Engineer: The target is a DUF6314 domain-containing protein from Bradyrhizobium.

Target sequence: MNETVIDGWGDASEVAEKLAGSWSFNRVIEGQGTMQGVAIVTPSDKGGLAYREQGNLKLLNGTELQAEREYIFSKSDRGFEVFFNENPPRLFHDISLSATVGGDLSGSAVHLCNLDNYQSTYNFLPDGRFVVRHVVSGPRKGYTMTTTYTRVARRSGPTAQR

Starting minibinder sequence: GEEIEIPFVLRFKGEDLSAAEQVEKIKNMPPEDLRTAFIALGVLLEEIDKMLEEIEALKNGKKSGNLKLEASDDDDDDSRVKIIHKIN

Predicted structure:
């Protein structure tokens, strides 16, 4: 299980540590809207990673909203866990990652909540991006939501220097 | 903590609205638009259903025990609405 192909993401147990930093994202809710923004991942005093995003959501009817959300990520032996930022944190996903033939690290979680089926897939690409896809089906209406994260380059320091 | 809060922040972009006007406008969004906003923020469908019911109650002048729309009081006055949903 100890592969030496770690360009960009390392092995499955190293992905969480490499999430730290700033990410631009583009999110598509198929047939419903799009969202673009920035996510910042920082080490937490509580031993995990604090995830905070903010972005602009554009609905099909032209309505635009600014939106913000927080999560907590935690490293695991096989990948990472995603928690709602509550007290105490509440587990959302436990993701196990596997190497693919193409050099990606990929993992999925299925969450069954009553009649709703949440299929989530995480793909960590060799070029340093990662993609999160949620396919949700339920009794009346589901959705497919895909978010692509691209690391924001750290060239001359934080924006606060300006 | 006994109370579980899932805070979201929403505001209408490109409009010169006070915090109170933001709250009122968000309360009066079509339910399908609110649903898409909550989906974009990763809220589970069953929680969305509960939140939409409570928003409808607030529109009708009723109080909600499980959902609050808090306007920003900061000196900067960013006119943001924090949505706090108490889970059971």
């Amino acid at each position: 299980m100890n592969e030496t192909v770690i360009d960009g993401w390392g092995d499955a147990s190293e992905v969480a540590e490499k999430l730290a930093g700033s990410w631009s994202f583009n999110r598509v809710i198929e047939g419903q809207g799009t969202m673009q923004g920035v996510a910042i991942v920082t080490p937490s005093d509580k031993g995990g990673l604090a995830y905070r995003e903010q972005g602009n959501l554009k609905l099909l009817n032209g309505t635009e909203l600014q939106a913000e959300r927080e999560y907590i990520f935690s490293k695991s032996d096989r990948g990472f866990e995603v928690f709602f930022n509550e007290n105490p944190p509440r587990l959302f996903h436990d993701i196990s990652l596997s190497a693919t033939v193409g050099g990606d690290l990929s993992g999925s979680a299925v969450h069954l909540c009553n009649l709703d089926n949440y299929q989530s897939t995480y793909n960590f690409l060799p070029d340093g991006r990662f993609v999160v896809r949620h396919v949700v089906s339920g009794p009346r209406k589901g959705y497919t939501m895909t978010t692509t994260y691209t690391r924001v380059a750290r060239r001359s320091g934080p924006t606060a220097q300006r | 903590g006994e109370e579980i809060e899932i805070p979201f922040v929403l505001r209408f972009k490109g409009e010169d609205l006070s915090a109170a006007e933001q709250v009122e406008k968000i309360k009066n969004m079509p339910p399908e638009d609110l649903r898409t906003a909550f989906i974009a923020l990763g809220v589970l469908l069953e929680e969305i259903d509960k939140m939409l019911e409570e928003i409808e109650a607030l529109k009708n002048g009723k109080k909600s025990g499980n959902l609050k729309l808090e306007a920003s009081d900061d000196d900067d006055d960013d006119s943001r609405v924090k949505i706090i949903h108490k889970i059971n």

Analyst: All the structures and binding effects discussed here are computed by a structure prediction model, with none measured in a laboratory.

Engineer: The first round mutates the binder with p.Ile6Ser, p.Val9Ile and p.Lys13Leu. What happens?

Analyst: Predicted affinity increases, and this becomes the parent, the design to build on and compare against. Just past the binder's first strand, Leu13 keeps lysine's contacts with target Asn56 and Glu64 and adds Leu65 and Gln66. Binder Ile9 preserves a backbone hydrogen bond to target Glu68, while Ser6 gives up packing against target Glu86. Leucine's broader nonpolar contact may explain the gain, but it isn't tested alone.

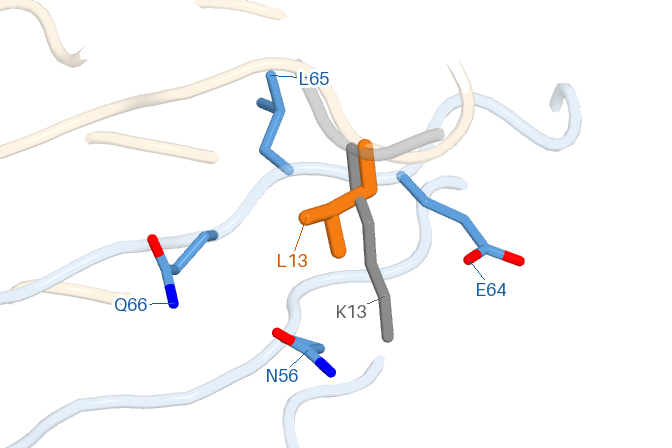
Binder p.Lys13Leu, with the old side chain gray, the new one orange, and target Asn56, Glu64, Leu65 and Gln66 blue. Throughout, dashed lines are the polar contacts of just the one model drawn; the description keeps to bonds found in a majority of the models.

Engineer: What about p.Ile9Val, p.Phe12Leu and p.Asp77Thr?

Analyst: The ranking hardly moves, so the parent stays. Binder Val9 pairs with target Glu68 as isoleucine does, and both are branched residues suited to strands. Binder Leu12 keeps target Leu65 but loses Thr63, and loop position 77 has no stable contact either way.

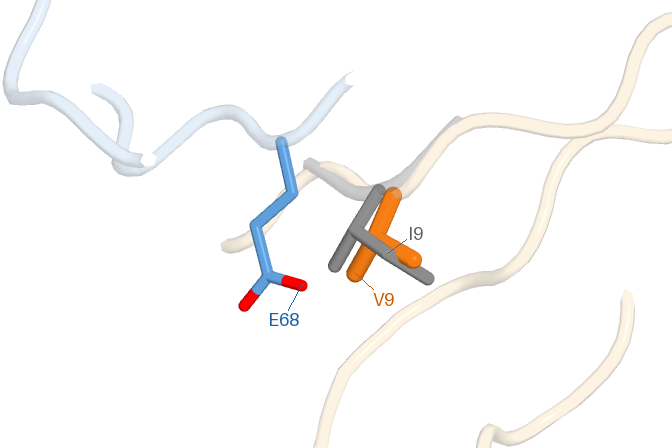
Binder p.Ile9Val beside target Glu68.

Engineer: How do p.Leu10Arg, p.Arg11His and p.Val43Leu fare?

Analyst: The variant is predicted to bind far worse. The binder shifts, losing position 10's packing against target Ala67 and the backbone bonds to target Gln66 and Glu68. Its loop residue 43 only grazes the target before and after. A charge replacing nonpolar Leu10 plausibly disturbs the strand pairing, though the other mutations may contribute.

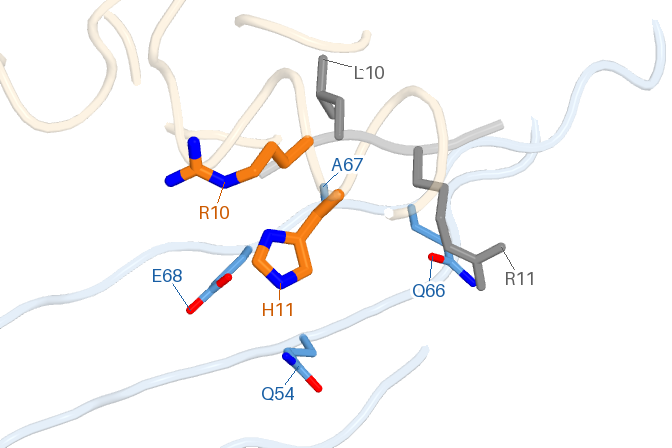
Binder p.Arg11His and p.Leu10Arg with target Gln66, Ala67 and Glu68.

Engineer: And p.Glu3Gly, p.Ile39Tyr and p.Glu46Asp?

Analyst: The predicted effect is neutral, and they aren't kept. In the binder's second helix, Tyr39 rests against target Ile29 and Tyr143 as isoleucine does, suggesting room for a ring. In the third helix, the shorter Asp46 loses glutamate's contacts with target Asn114 and Arg140, while Gly3 merely brushes target Asn87. The contacts don't explain why those losses cost so little.

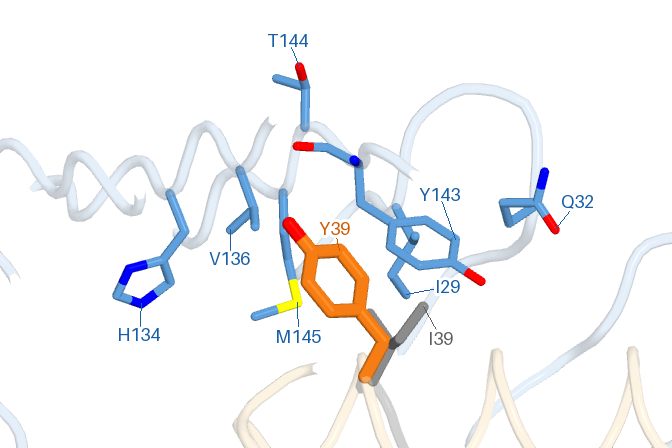
Binder p.Ile39Tyr among target Ile29, Gln32, Tyr143 and Met145.

Engineer: What comes of p.Phe12Asp, p.Leu13Arg and p.Asp49Tyr?

Analyst: This design ranks lower than the parent. Binder Asp12 loses the ring's packing against target Thr63 and Leu65, and Arg13 retains only its backbone bond to target Glu64. Binder Tyr49 lies against target Arg140 but cannot form aspartate's salt bridge. Either the reduced packing or the missing charge pair could be responsible.

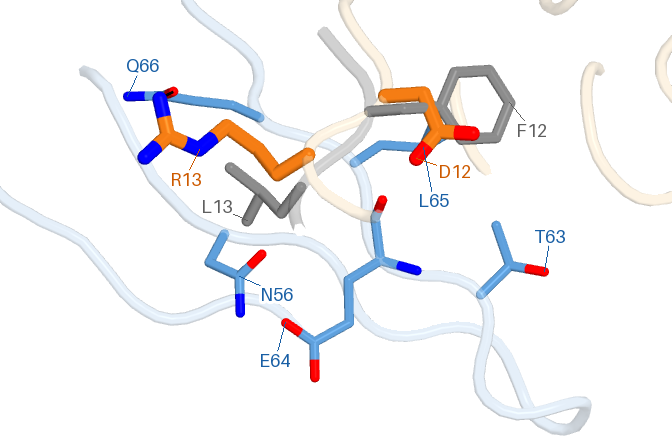
Binder p.Leu13Arg and p.Phe12Asp near target Asn56, Thr63, Glu64 and Leu65.

Engineer: Next are p.Glu5Lys, p.Glu46Lys and p.Asp49Glu. What is predicted?

Analyst: A strongly negative effect, with no reliable placement of the binder. In the parent, binder Glu5 lies near target Glu86, Glu46 contacts target Asn114 and Arg140, and Asp49 forms a salt bridge with that arginine. Lysine at 46 might repel it, but that is inferred from the old contacts alone.

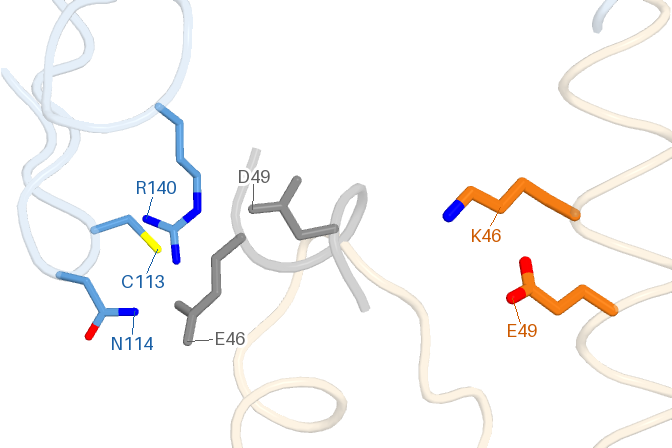
Binder p.Glu46Lys and p.Asp49Glu laid onto the parent's pose, with target Cys113, Asn114 and Arg140.

Engineer: What do p.Pro7Val, p.Phe12Val and p.Glu46Phe do?

Analyst: The variant outperforms the parent in silico and replaces it. Binder Phe46 trades a hydrogen bond to target Asn114 for packing against it, and still contacts target Arg140. Aromatic rings often sit well against arginine. Binder Val7 scarcely reaches target Arg69, though valine generally suits a strand better than proline, and Val12 keeps target Leu65 while losing Thr63. The credit belongs to the set.

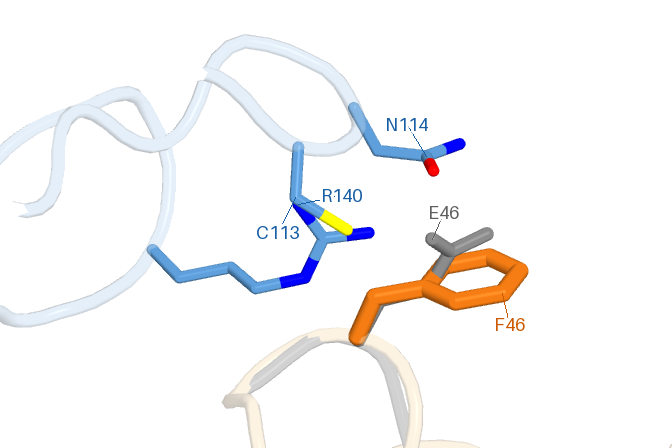
Binder p.Glu46Phe beside target Cys113, Asn114 and Arg140.

Engineer: On that parent, how about p.Thr36Ile, p.Leu45Pro and p.Arg80Gln?

Analyst: Predicted affinity is about the same, so the parent stands. In the binder's second helix, Ile36 packs against target Gln32 and Leu59 without threonine's hydrogen bond. Binder Pro45, lacking an amide hydrogen, loses the backbone bond to target Tyr118 but packs against it. Gln80, in the binder's third strand, drops the salt bridge to target Glu68. New packing elsewhere may compensate.

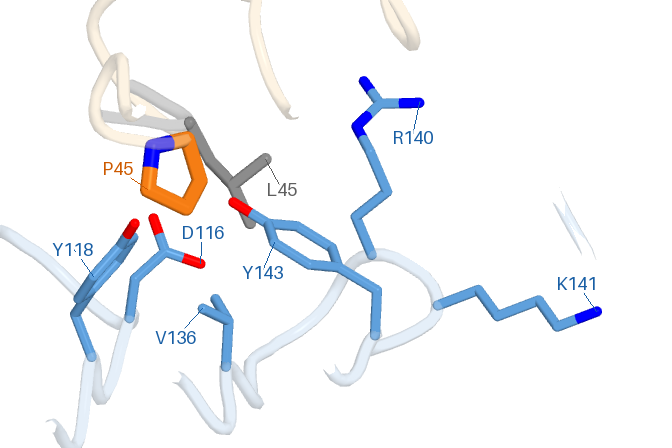
Binder p.Leu45Pro with target Asp116, Tyr118, Val136 and Tyr143.

Engineer: And p.Ser6Val with p.Leu44Asp and p.Leu45Pro?

Analyst: That combination is predicted to bind worse. The binder's loop residue Leu44 nestles among target Phe84, Phe92, Cys113 and Tyr118. Aspartate keeps only Phe84 of these, although it gains a salt bridge to target Arg90 and a hydrogen bond to His111. Binder Val6 replaces a hydrogen bond to target Glu86 with packing, and Pro45 contacts only target Tyr118. Since the previous round tolerates that proline, a charge in this aromatic pocket is the likelier cause.

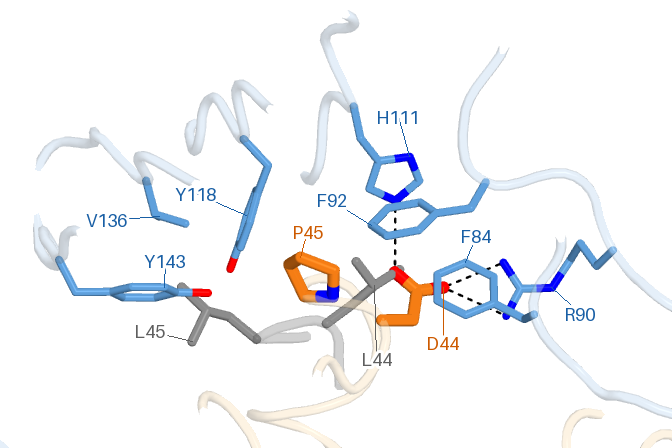
Binder p.Leu45Pro and p.Leu44Asp among target Phe84, Arg90, Phe92, His111 and Tyr118.

Engineer: Where do p.Val7Tyr, p.Leu41Val and p.Ile87Leu rank?

Analyst: Roughly level with the parent, which is retained. Binder Tyr7 adds a hydrogen bond to target Glu70. In the binder's second helix, the smaller Val41 loses target Ala67 and Glu68 but bonds through its backbone to Arg69 as well as Tyr71. Binder Leu87, near the chain's end, loosens contact with target Glu86. These gains and losses may cancel.

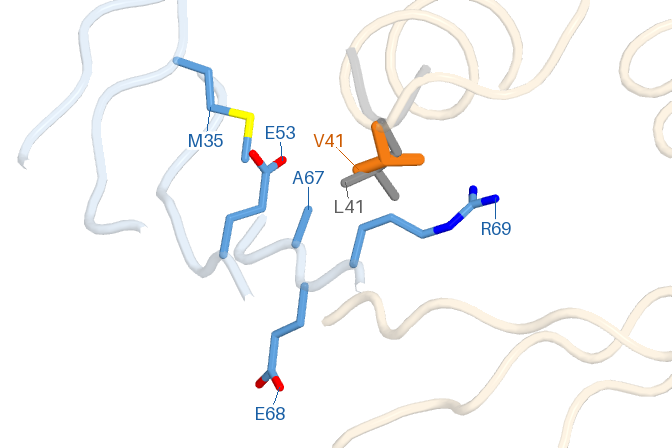
Binder p.Leu41Val near target Ala67, Glu68 and Arg69.

Engineer: What follows from p.Phe8Gln, p.Thr36Ile and p.Phe46Lys?

Analyst: Predicted affinity decreases sharply, and no trustworthy complex emerges. The binder loses two rings, Phe8 against target Arg69 and Phe46 against target Asn114 and Arg140. Its Ile36 is tolerated in an earlier round, which points toward the other mutations. Lysine at 46 again accompanies a large drop, consistent with repulsion but not proof of it.

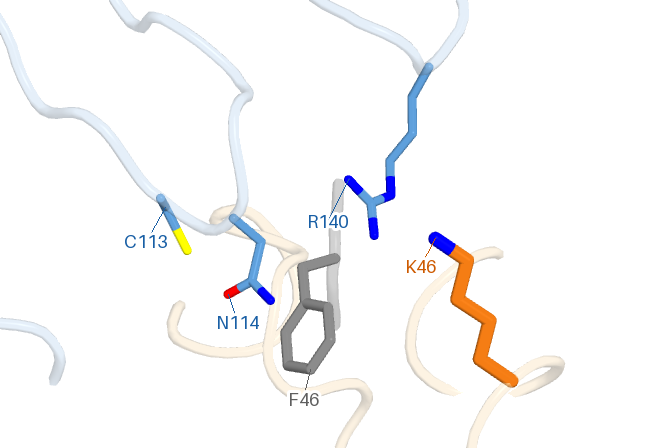
Binder p.Phe46Lys placed on the parent's pose, with target Cys113, Asn114 and Arg140.

Engineer: How does the round with p.Arg11Gln, p.Ala40Lys and p.Val43Leu go?

Analyst: It underperforms in silico. Binder Gln11 keeps the backbone bond to target Gln66, Leu43 meets target Arg69, and Lys40 extends from the second helix to target Ile29 and Gln32 through Met35. However, binder Phe8 loses target Arg69, Leu13 loses target Asn56, and Thr36 loses its hydrogen bond to target Gln32. A long side chain in alanine's place may add contacts at the expense of the wider fit.

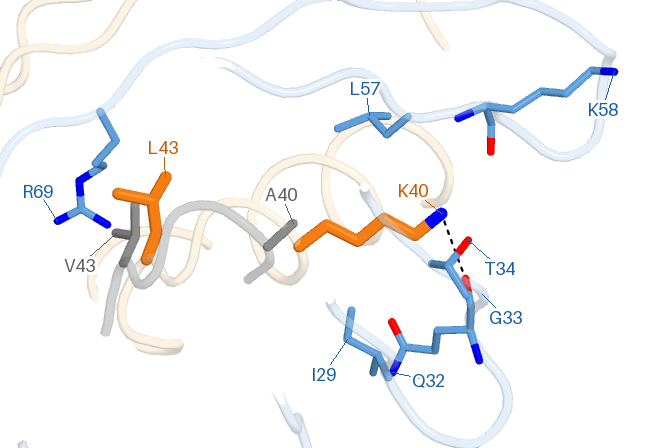
Binder p.Ala40Lys and p.Val43Leu with target Ile29, Gln32, Leu57 and Arg69.

Engineer: What about p.Arg11Gln, p.Ile39Lys and p.Val43Thr?

Analyst: The design ranks far lower, and its position is too uncertain to read contacts. In the parent, binder Arg11 bonds through its backbone and Val43 makes only glancing contact, whereas Ile39 sits against target Ile29 and Tyr143. That patch accepts tyrosine earlier, so lysine's charge is a reasonable suspect.

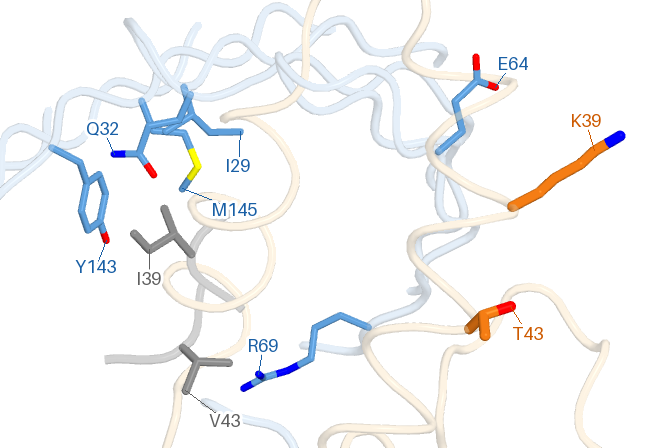
Binder p.Ile39Lys and p.Val43Thr overlaid on the parent's pose, near target Ile29, Arg69 and Tyr143.

Engineer: And p.Glu3Ser, p.Thr36Ile and p.Leu45Ala?

Analyst: Predicted binding is essentially unchanged, and the parent stays. Binder Ala45 sheds packing against target Asp116, Val136, Arg140 and Tyr143 but holds the backbone bond to Tyr118. Binder Ile36 again packs without a hydrogen bond, and Ser3 remains peripheral. For all its contacts, the leucine side chain at 45 appears dispensable here.

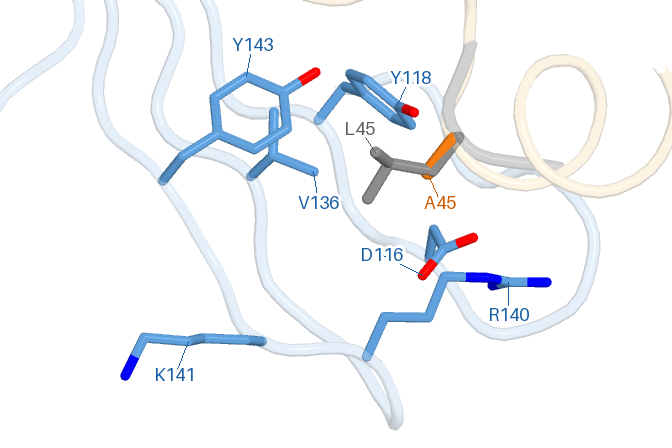
Binder p.Leu45Ala beside target Asp116, Tyr118, Val136, Arg140 and Tyr143.

Engineer: What is the effect of p.Ile9Gly, p.Ile39Met and p.Glu47Arg?

Analyst: The predicted effect is very negative, leaving no dependable binding arrangement. Flexible glycine may loosen the binder strand where Ile9 pairs with target Glu68. In the binder's third helix, Arg47 reverses a charge that pairs with target Arg90. Methionine might also fit target Ile29 and Tyr143 differently. These possibilities can't be separated.

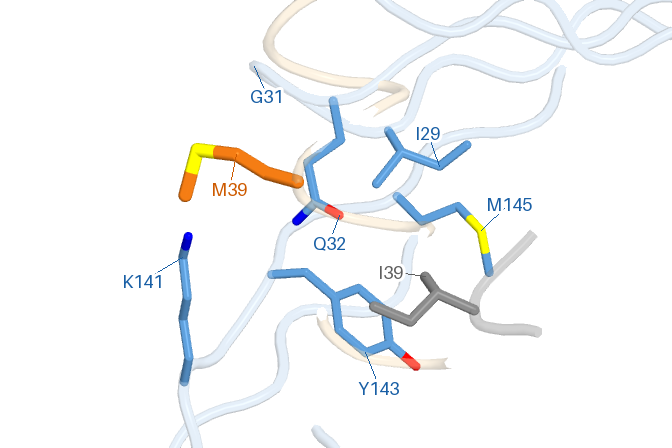
Binder p.Ile39Met set on the parent's pose, with target Ile29, Gln32, Tyr143 and Met145.

Engineer: How about p.Phe8Tyr, p.Leu10Gln and p.Met29Asp?

Analyst: This variant is predicted to bind much worse and cannot be placed with confidence. In the parent, binder Phe8, Leu10 and the loop residue Met29 lie against target Arg69, Ala67 and Leu65, respectively. Each becomes more polar, which probably suits this largely nonpolar packing poorly.

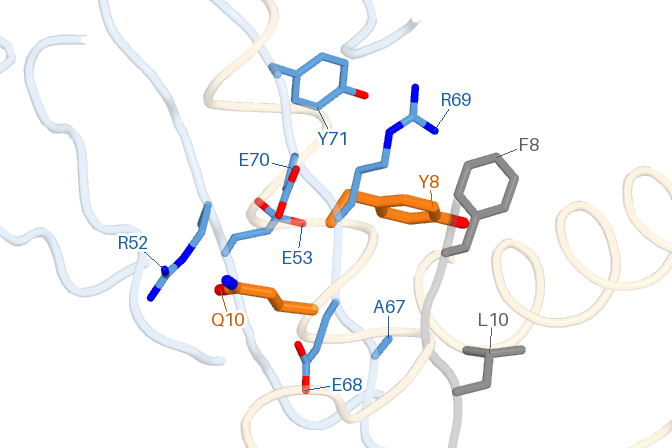
Binder p.Leu10Gln and p.Phe8Tyr laid onto the parent's pose, along target Ala67, Glu68 and Arg69.

Engineer: What happens with p.Gly1Asp, p.Leu10Pro and p.Leu13Phe?

Analyst: The design underperforms badly in silico. The binder shifts, its Pro10 loses target Ala67, and Phe13 keeps only target Leu65, without the backbone bond to Glu64. Binder position 1 has no lasting contact either way. Proline may distort the pairing strand, and the bulkier ring could add strain.

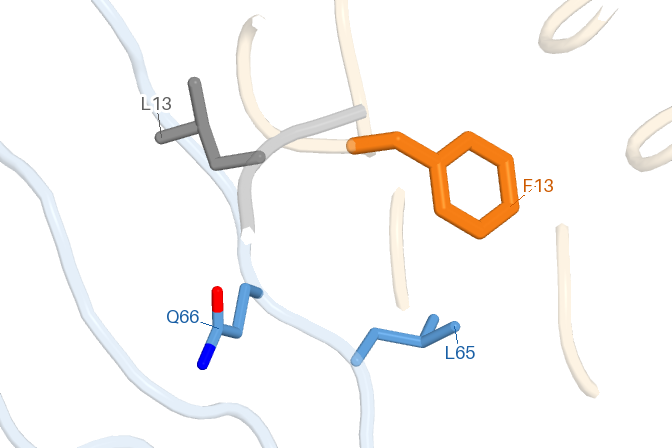
Binder p.Leu13Phe beside target Leu65 and Gln66, with the old binder laid onto the new pose.

Engineer: Which design is best overall?

Analyst: The parent from round seven, carrying p.Ile6Ser, p.Pro7Val, p.Val9Ile, p.Phe12Val, p.Lys13Leu and p.Glu46Phe. It ranks higher than the start, and its interface is predicted with confidence.

Final sequence: GEEIESVFILRVLGEDLSAAEQVEKIKNMPPEDLRTAFIALGVLLFEIDKMLEEIEALKNGKKSGNLKLEASDDDDDDSRVKIIHKIN

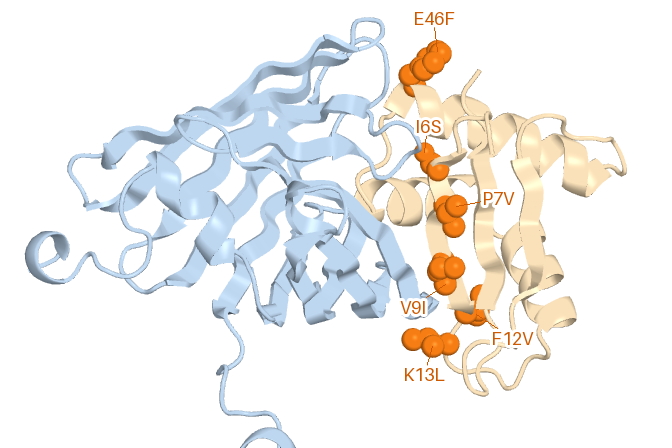
The whole final complex, with the target pale blue, the binder pale orange and side chains that differ from the start as orange spheres.

Engineer: What does this target want from a binder?

Analyst: The mutations come in groups, so each preference is an inference. The predictions favor a binder strand whose backbone at positions 9, 11 and 13 pairs with target Glu68, Gln66 and Glu64. Nonpolar side chains support it: Phe8, valine or isoleucine at 9, Leu10, Leu13, and valine, leucine or phenylalanine at 12.

Across the binder's helices and their connecting loop, they favor isoleucine or tyrosine at 39, a small Ala40, Leu44 in the aromatic pocket and Phe46 against target Arg140. Acidic residues at binder 47 and 49 complement target Arg90 and Arg140, while binder positions 36, 41 and 45 allow some variation.

The predictions argue against glycine or proline at binder 9 and 10, charges at its packing positions 10, 12, 29, 39 and 44, and positive residues at 46 or 47 facing the target's arginines.